# Side-chain swaps in a minibinder against a DUF503 domain-containing protein

The starting design was a 65-residue minibinder, modelled with two helices lying against the β-strands of a DUF503 domain-containing protein from a Synergistaceae bacterium. All structures and binding outcomes described here were computed, and none was measured.

Target sequence: MLRNRGGETTFQLGGVPCYFGILLAELEIPWSRSLKDRRMVVRSLLEKLRKGANVTASDLGPDGAWAMVCLAVATAANDIGQVKSVLDRAEDFLDREAESLDFEMLATRRKVGSYDEFSNREN

Starting binder sequence: MSSSSGISLEELKKILKKLEKPSKKQKKQFKKQGLKEQEKQAVLNYEVLKKFIEEEEKLEKEANQ

In the binder's N-terminal loop and first helix, Ile7 and Ile15 covered target Ile22 and Leu24, while Glu11 formed a salt bridge with target Arg109. In the second helix, Asn45 hydrogen-bonded to the target's strands, and Val48, Leu49 and Phe52 lay over the region around target Cys18 and Phe20. Each mutant was made from, and compared with, the working design, meaning the best one up to that point.

## Ile15Met

Ile15Met was predicted to bind worse and was not kept. The first-helix isoleucine had rested against target Ile22, Leu24, Leu60 and Ala72, whereas the mutant could not be placed reliably. A compact, branched side chain may suit this hydrophobic patch better than flexible methionine.

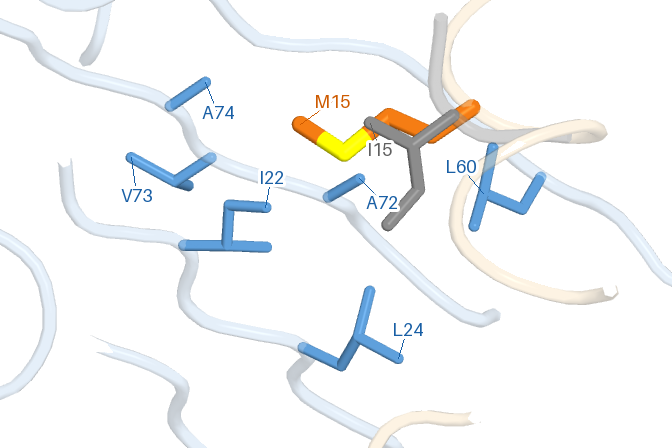
Ile15Met, with the old side chain in gray, the new one in orange and target residues, including Ile22, Leu24, Leu60 and Ala72, in blue. In every panel, a dashed line is a polar contact in that particular model; the text follows the consensus of the predictions, so the two can differ.

## Asn45Arg

Asn45Arg was expected to reduce affinity and was dropped. From the second helix, asparagine had hydrogen-bonded to target Thr56 and to the backbone of target Ala74 and Ala76. The mutant's binding mode was uncertain, but a long, charged side chain is plausibly hard to fit so close to the strands.

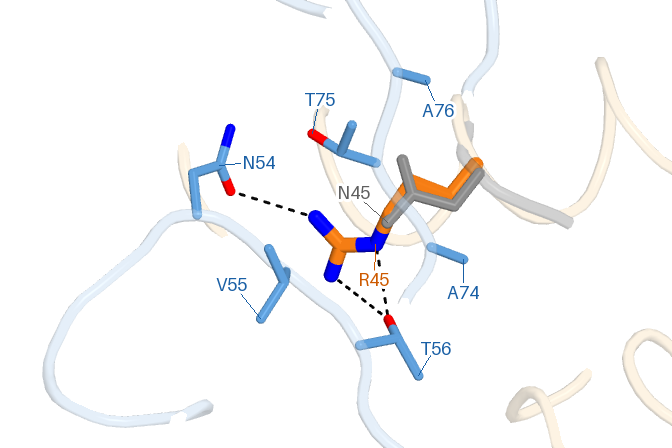
Asn45Arg beside target Thr56, Ala74, Thr75 and Ala76.

## Phe52Tyr

Phe52Tyr was predicted to bind better and became the working design. Like phenylalanine, this second-helix tyrosine contacted target Phe20 and Lys111, while binder Gly6 lost its backbone hydrogen bond to target Arg109. These contacts do not explain the gain, although a hydroxyl-bearing ring could suit a site between aromatic and charged neighbours.

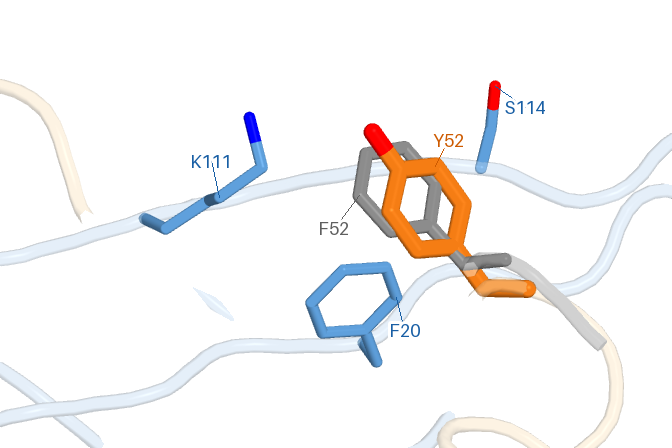
Phe52Tyr with target Phe20, Lys111 and Ser114.

## Asn45Ser

Asn45Ser was expected to enhance affinity and was carried forward. Serine kept the hydrogen bond to the backbone of target Ala76 and sat against Ala74 and Thr75, but lost asparagine's bonds to Thr56 and Ala74. Binder Gln41 now reached target Thr75, and binder Tyr52 hydrogen-bonded to target Lys111. The smaller residue may have let the helix settle more closely, outweighing the lost bonds.

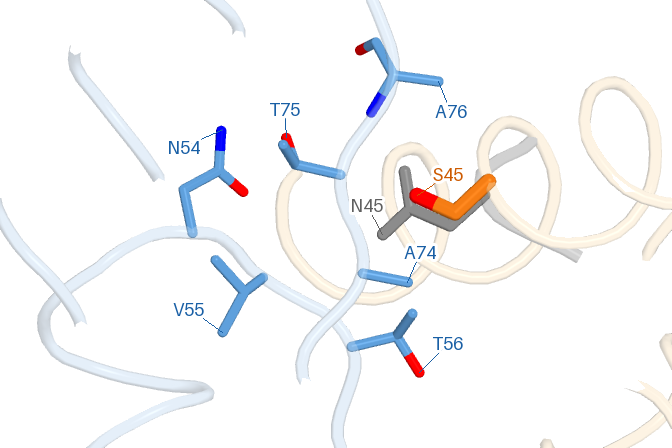
Asn45Ser among target Thr56, Ala74, Thr75 and Ala76.

## Ile7Leu + Glu47Asp

Together, Ile7Leu + Glu47Asp were predicted to bind worse, and neither was retained. In the loop, leucine kept isoleucine's contacts with target Ile22, Leu24, Arg109 and Lys111 but missed Arg110. In the second helix, the shorter aspartate lost glutamate's contact with target Phe11. Binder Tyr52 also lost its hydrogen bond to target Lys111. Either swap could have been responsible.

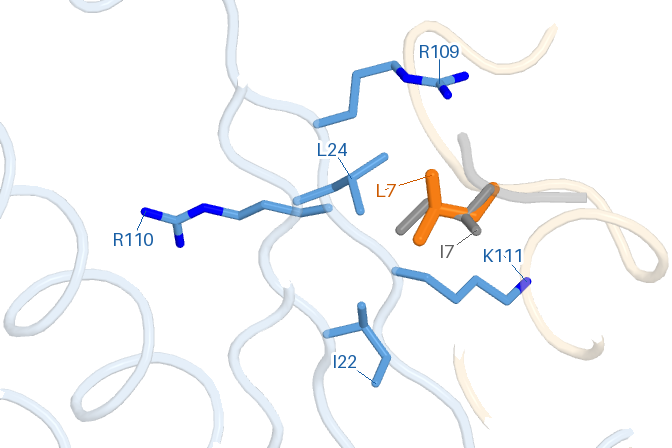
Ile7Leu with target Ile22, Leu24, Arg109, Arg110 and Lys111.

## Lys18His + Leu49Val

The Lys18His + Leu49Val mutant was predicted to bind better, and both swaps entered the working design. In the first helix, histidine preserved lysine's contact with target Leu60 and its backbone hydrogen bond to target Ser58. In the second, valine touched target Phe20 as leucine had, and elsewhere binder Leu12 gained contact with target Lys111. More compact side chains may have improved the fit, but neither swap can be credited alone.

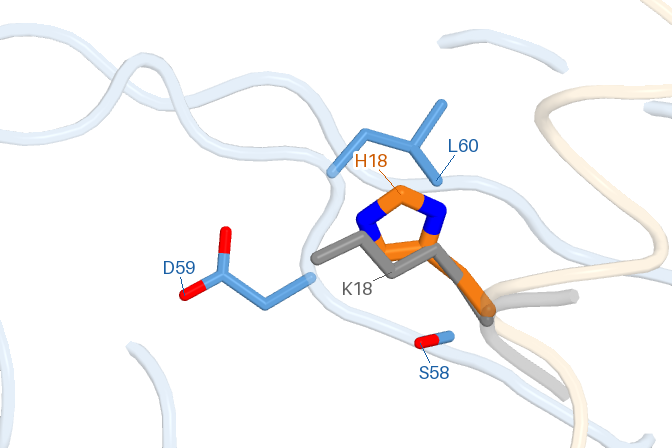
Lys18His next to target Ser58, Asp59 and Leu60.

## Lys31Arg

Lys31Arg left predicted affinity essentially unchanged and was not adopted. The first-helix lysine had only grazed target Thr9, Thr10 and Phe11, and arginine found no lasting partner. Although binder Gln41 gained a hydrogen bond to target Asn54, exchanging positive residues at this margin seemed to matter little.

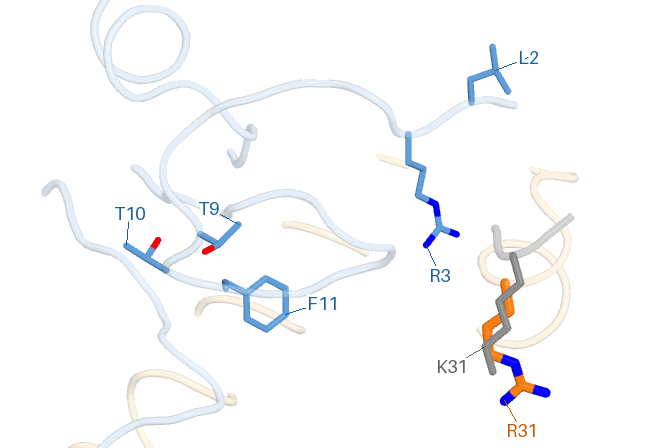
Lys31Arg near target Thr9, Thr10 and Phe11.

## Leu44Phe

Leu44Phe was expected to reduce affinity sharply and was set aside. The second-helix leucine had touched target Ala76, and phenylalanine additionally reached Phe11, Leu13 and Cys18. However, the binder moved, gaining some contacts but losing those of binder His18 with target Ser58, Phe30 with target Phe11 and Gln41 with target Val55. In this working design, the ring apparently found room at the expense of the surrounding interface.

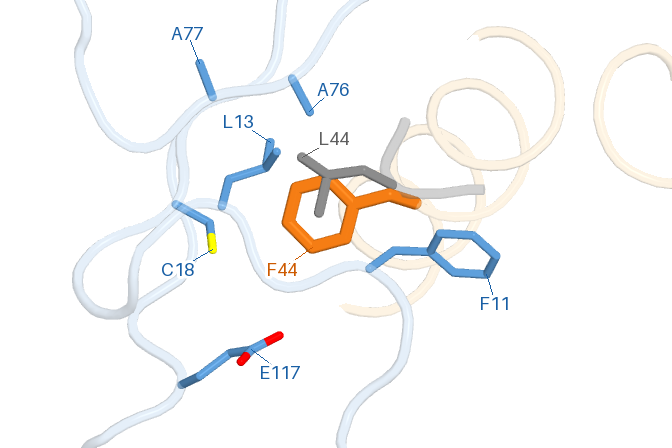
Leu44Phe with target Phe11, Leu13, Cys18 and Ala76.

## Ile7Phe

Ile7Phe was predicted to bind worse, so isoleucine stayed. The ring met the same target residues, Ile22, Leu24 and Arg109 through Lys111, and binder Leu44 gained contact with target Leu13. The contacts offer no clear explanation, though this site may prefer isoleucine's shape.

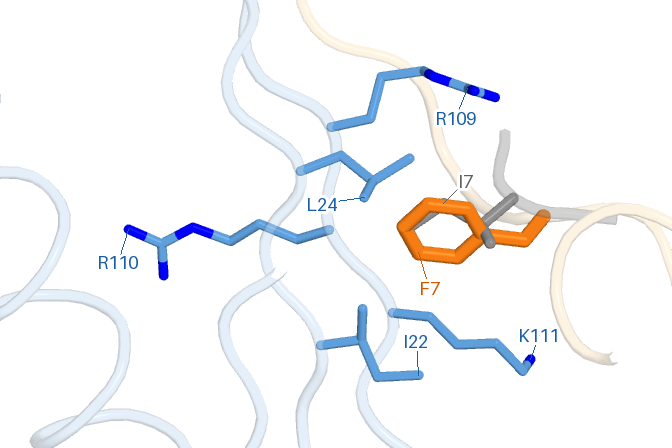
Ile7Phe against target Ile22, Leu24 and Arg109 through Lys111.

## Val49Ser + Lys51Glu

Val49Ser + Lys51Glu was predicted to bind much worse and was discarded. These second-helix residues had contacted target Phe20 and Tyr115, respectively, and the mutant had no dependable placement. Serine removed hydrophobic surface, while glutamate reversed a charge beside an aromatic ring. Either change might have been costly, and their effects were not separated.

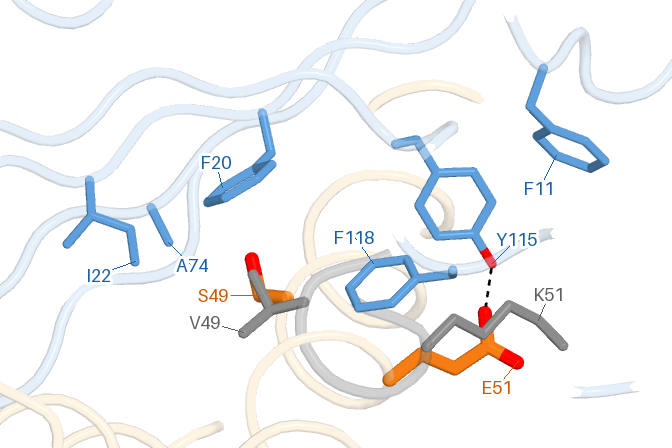
Val49Ser + Lys51Glu with nearby target residues, including Phe20 and Tyr115.

## Ser45Gln

A large drop in affinity was expected for Ser45Gln, which was not kept. Glutamine replaced serine's hydrogen bond to the backbone of target Ala76 with bonds to Thr56 and the backbone of Asn54. The binder was displaced, and its Leu12, Phe30 and Gln41 lost contact with target Lys111, Phe11 and Val55, respectively. The longer side chain probably did not fit the way this working design sat.

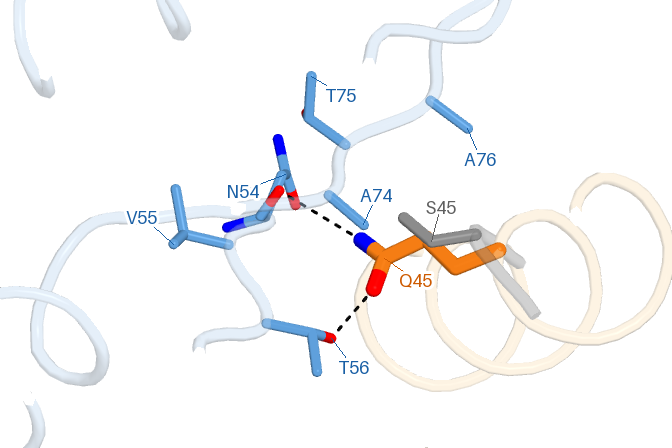
Ser45Gln with target Asn54, Thr56, Thr75 and Ala76.

## Phe30Leu

Phe30Leu was expected to reduce affinity, and phenylalanine was retained. The first-helix ring had rested against target Phe11, whereas leucine made no persistent contact. Binder Gln38 gained a hydrogen bond to the backbone of target Arg50, but binder Val43 and Leu44 lost their contacts with target Phe11 and Ala76, respectively. The ring may have helped hold this hydrophobic cluster together.

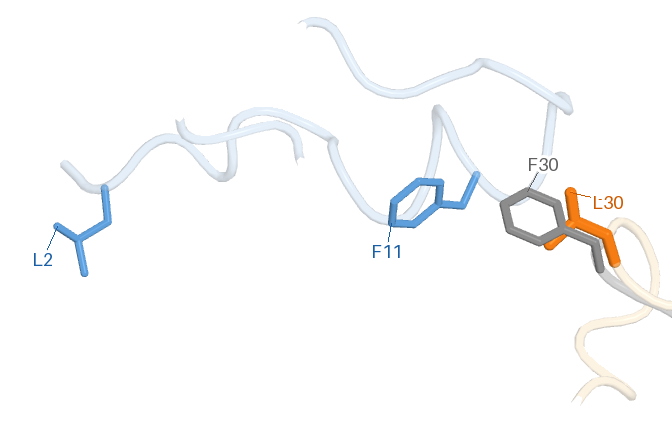
Phe30Leu near target Leu2 and Phe11.

## Glu55Arg

Glu55Arg was predicted to bind about equally well, and the working design stood. The second-helix glutamate had formed a salt bridge with target Arg121. Arginine instead hydrogen-bonded to the backbone of target Ser114 and leaned against Tyr115, so the new interactions may have offset the lost one.

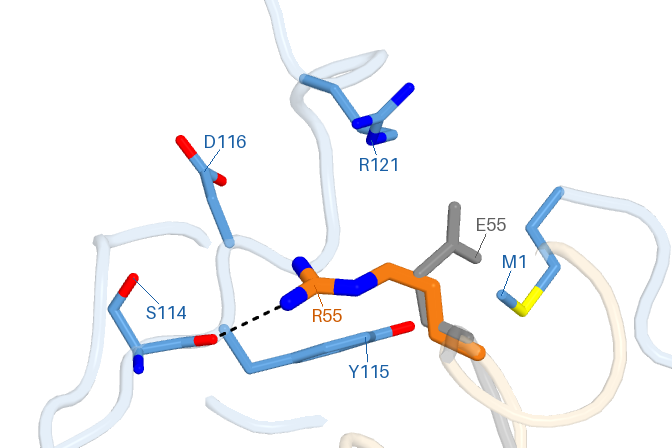
Glu55Arg with target Ser114, Tyr115 and Arg121.

## Leu12Lys

Leu12Lys was predicted to bind far worse and was rejected. The first-helix leucine had lain against target Lys111, and no reliable complex emerged for the mutant. Replacing a nonpolar neighbour of that lysine with another positive charge could have both weakened packing and introduced repulsion.

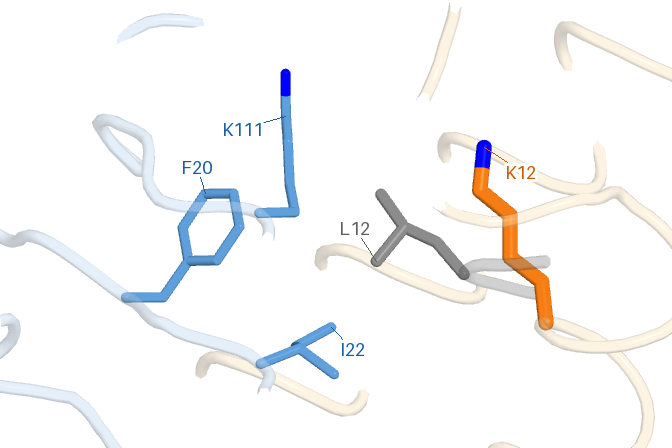
Leu12Lys near target Phe20, Ile22 and Lys111.

## Ser5Tyr + Val48Phe

Ser5Tyr + Val48Phe was expected to reduce affinity greatly, and neither swap was kept. In the loop, tyrosine lost serine's contact with target Lys111. In the second helix, phenylalanine retained valine's contacts with target Leu13, Cys18, Phe20 and Ala76 and added Tyr19. Nearby, binder Ser45 lost contact with target Thr75 and its hydrogen bond to target Ala76. The ring may have propped the helix away, although the tyrosine could also have contributed.

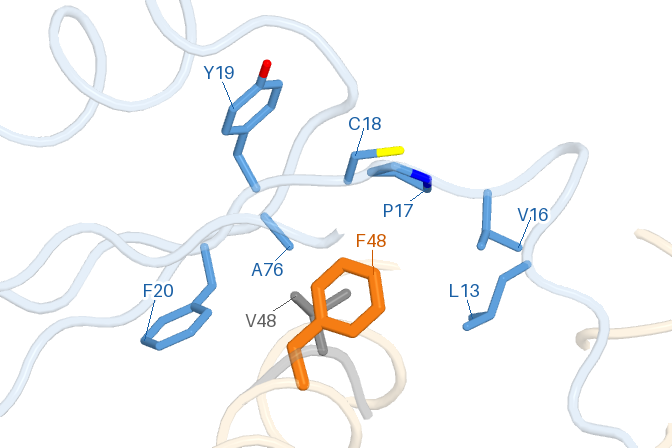
Val48Phe among target Leu13, Cys18, Tyr19, Phe20 and Ala76.

## Ser45Arg

Ser45Arg was predicted to bind much worse, so serine remained. Arginine spread across target Val55, Thr56 and Ala74 through Ala76, hydrogen-bonding to Thr56 in place of serine's bond to Ala76. The binder changed position, its Leu12 leaving target Lys111 and its Gln41 leaving target Val55 and Thr75. As with glutamine, extra length seemed to disturb contacts elsewhere.

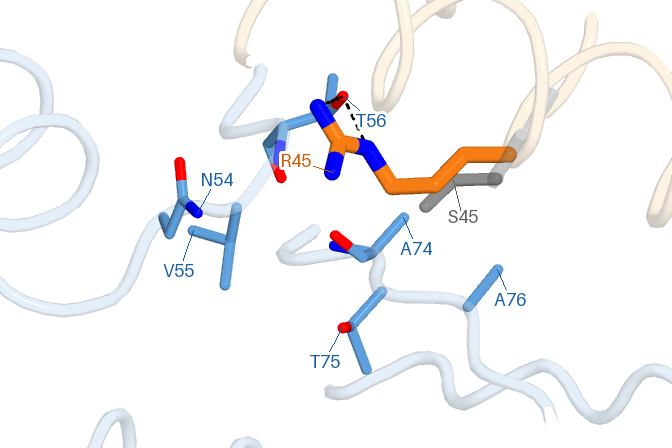
Ser45Arg with target Val55, Thr56, Ala74, Thr75 and Ala76.

## Pro22Ala

Pro22Ala was expected to enhance affinity and became the working design. The first-helix proline had made no sustained contact, and alanine only brushed target Arg50 and Thr56 through Ser58. The binder nevertheless settled differently: its His18 hydrogen-bonded to the backbone of target Asp59, and its Leu19 met target Ala74. In exchange, binder Ile15 left target Ile22 and Ala72, binder Phe30 left target Phe11, and binder Lys25 approached the like-charged target Arg50. Because proline disrupts helical hydrogen bonding, the gain probably came from a better-shaped helix more than from alanine's own contacts.

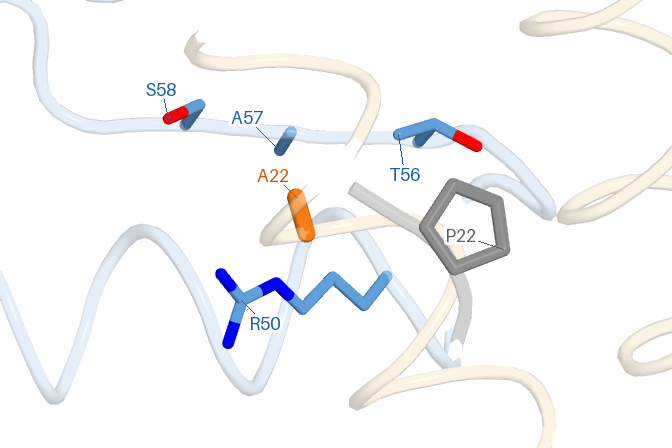
Pro22Ala, with the old binder overlaid on the new pose, near target Arg50, Thr56, Ala57 and Ser58.

## Leu44Phe + Ser45Gln

Leu44Phe + Ser45Gln was predicted to bind about as well as the working design and was not adopted. Phenylalanine kept contact with target Ala76 but traded Phe11 and Leu13 for Cys18 and Ala77. Glutamine hydrogen-bonded to both the side chains and backbones of target Asn54 and Thr56, where serine had bonded only to Thr56. Meanwhile, binder Phe30 left target Arg50 and Lys51, and binder Gln41 left target Asn54. Each swap alone had been strongly unfavorable in the earlier predictions, so their tolerance here could reflect the pairing, the intervening Pro22Ala, or both.

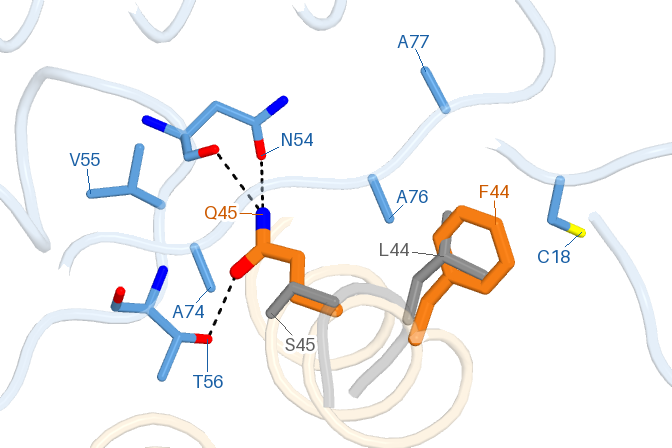
Leu44Phe + Ser45Gln with target Cys18, Asn54, Thr56, Ala76 and Ala77.

## The final design

The best design carried Lys18His + Pro22Ala + Asn45Ser + Leu49Val + Phe52Tyr. It was predicted to bind far better than the starting design, and its interface was modelled with confidence.

Final binder sequence: MSSSSGISLEELKKILKHLEKASKKQKKQFKKQGLKEQEKQAVLSYEVVKKYIEEEEKLEKEANQ

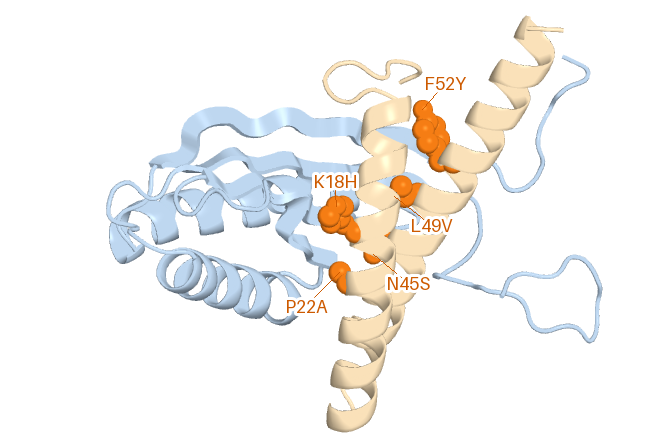
The final complex, with the target in pale blue, the binder in pale orange and side chains that differ from the start as orange spheres.

## What the predictions favor against this target

The predictions favored compact hydrophobic side chains over the target's strands: binder Ile7 and Ile15 around target Leu24, and binder Leu44, Val48 and Val49 across target Leu13, Cys18, Phe20 and Ala76. Target Lys111 was best flanked by nonpolar Leu12 and by Tyr52, which offered both a ring and a hydrogen bond. Phenylalanine was preferred to leucine at binder position 30.

At binder position 45, facing target Thr56 and Ala74 through Ala76, small, polar serine fared best. In the final model it was supported by hydrogen bonds from binder His18, Gln26 and Gln41 to the target backbone, and by the salt bridge between binder Glu11 and target Arg109. Binder positions 31 and 55 tolerated the swaps tried.

The predictions argued against proline at binder position 22, lysine at 12, methionine at 15, phenylalanine at 7 and arginine at 45. Other enlargements at 44, 45 and 48 never improved predicted binding, even when they added local contacts, although phenylalanine at 44 and glutamine at 45 were tolerated together once the proline was gone.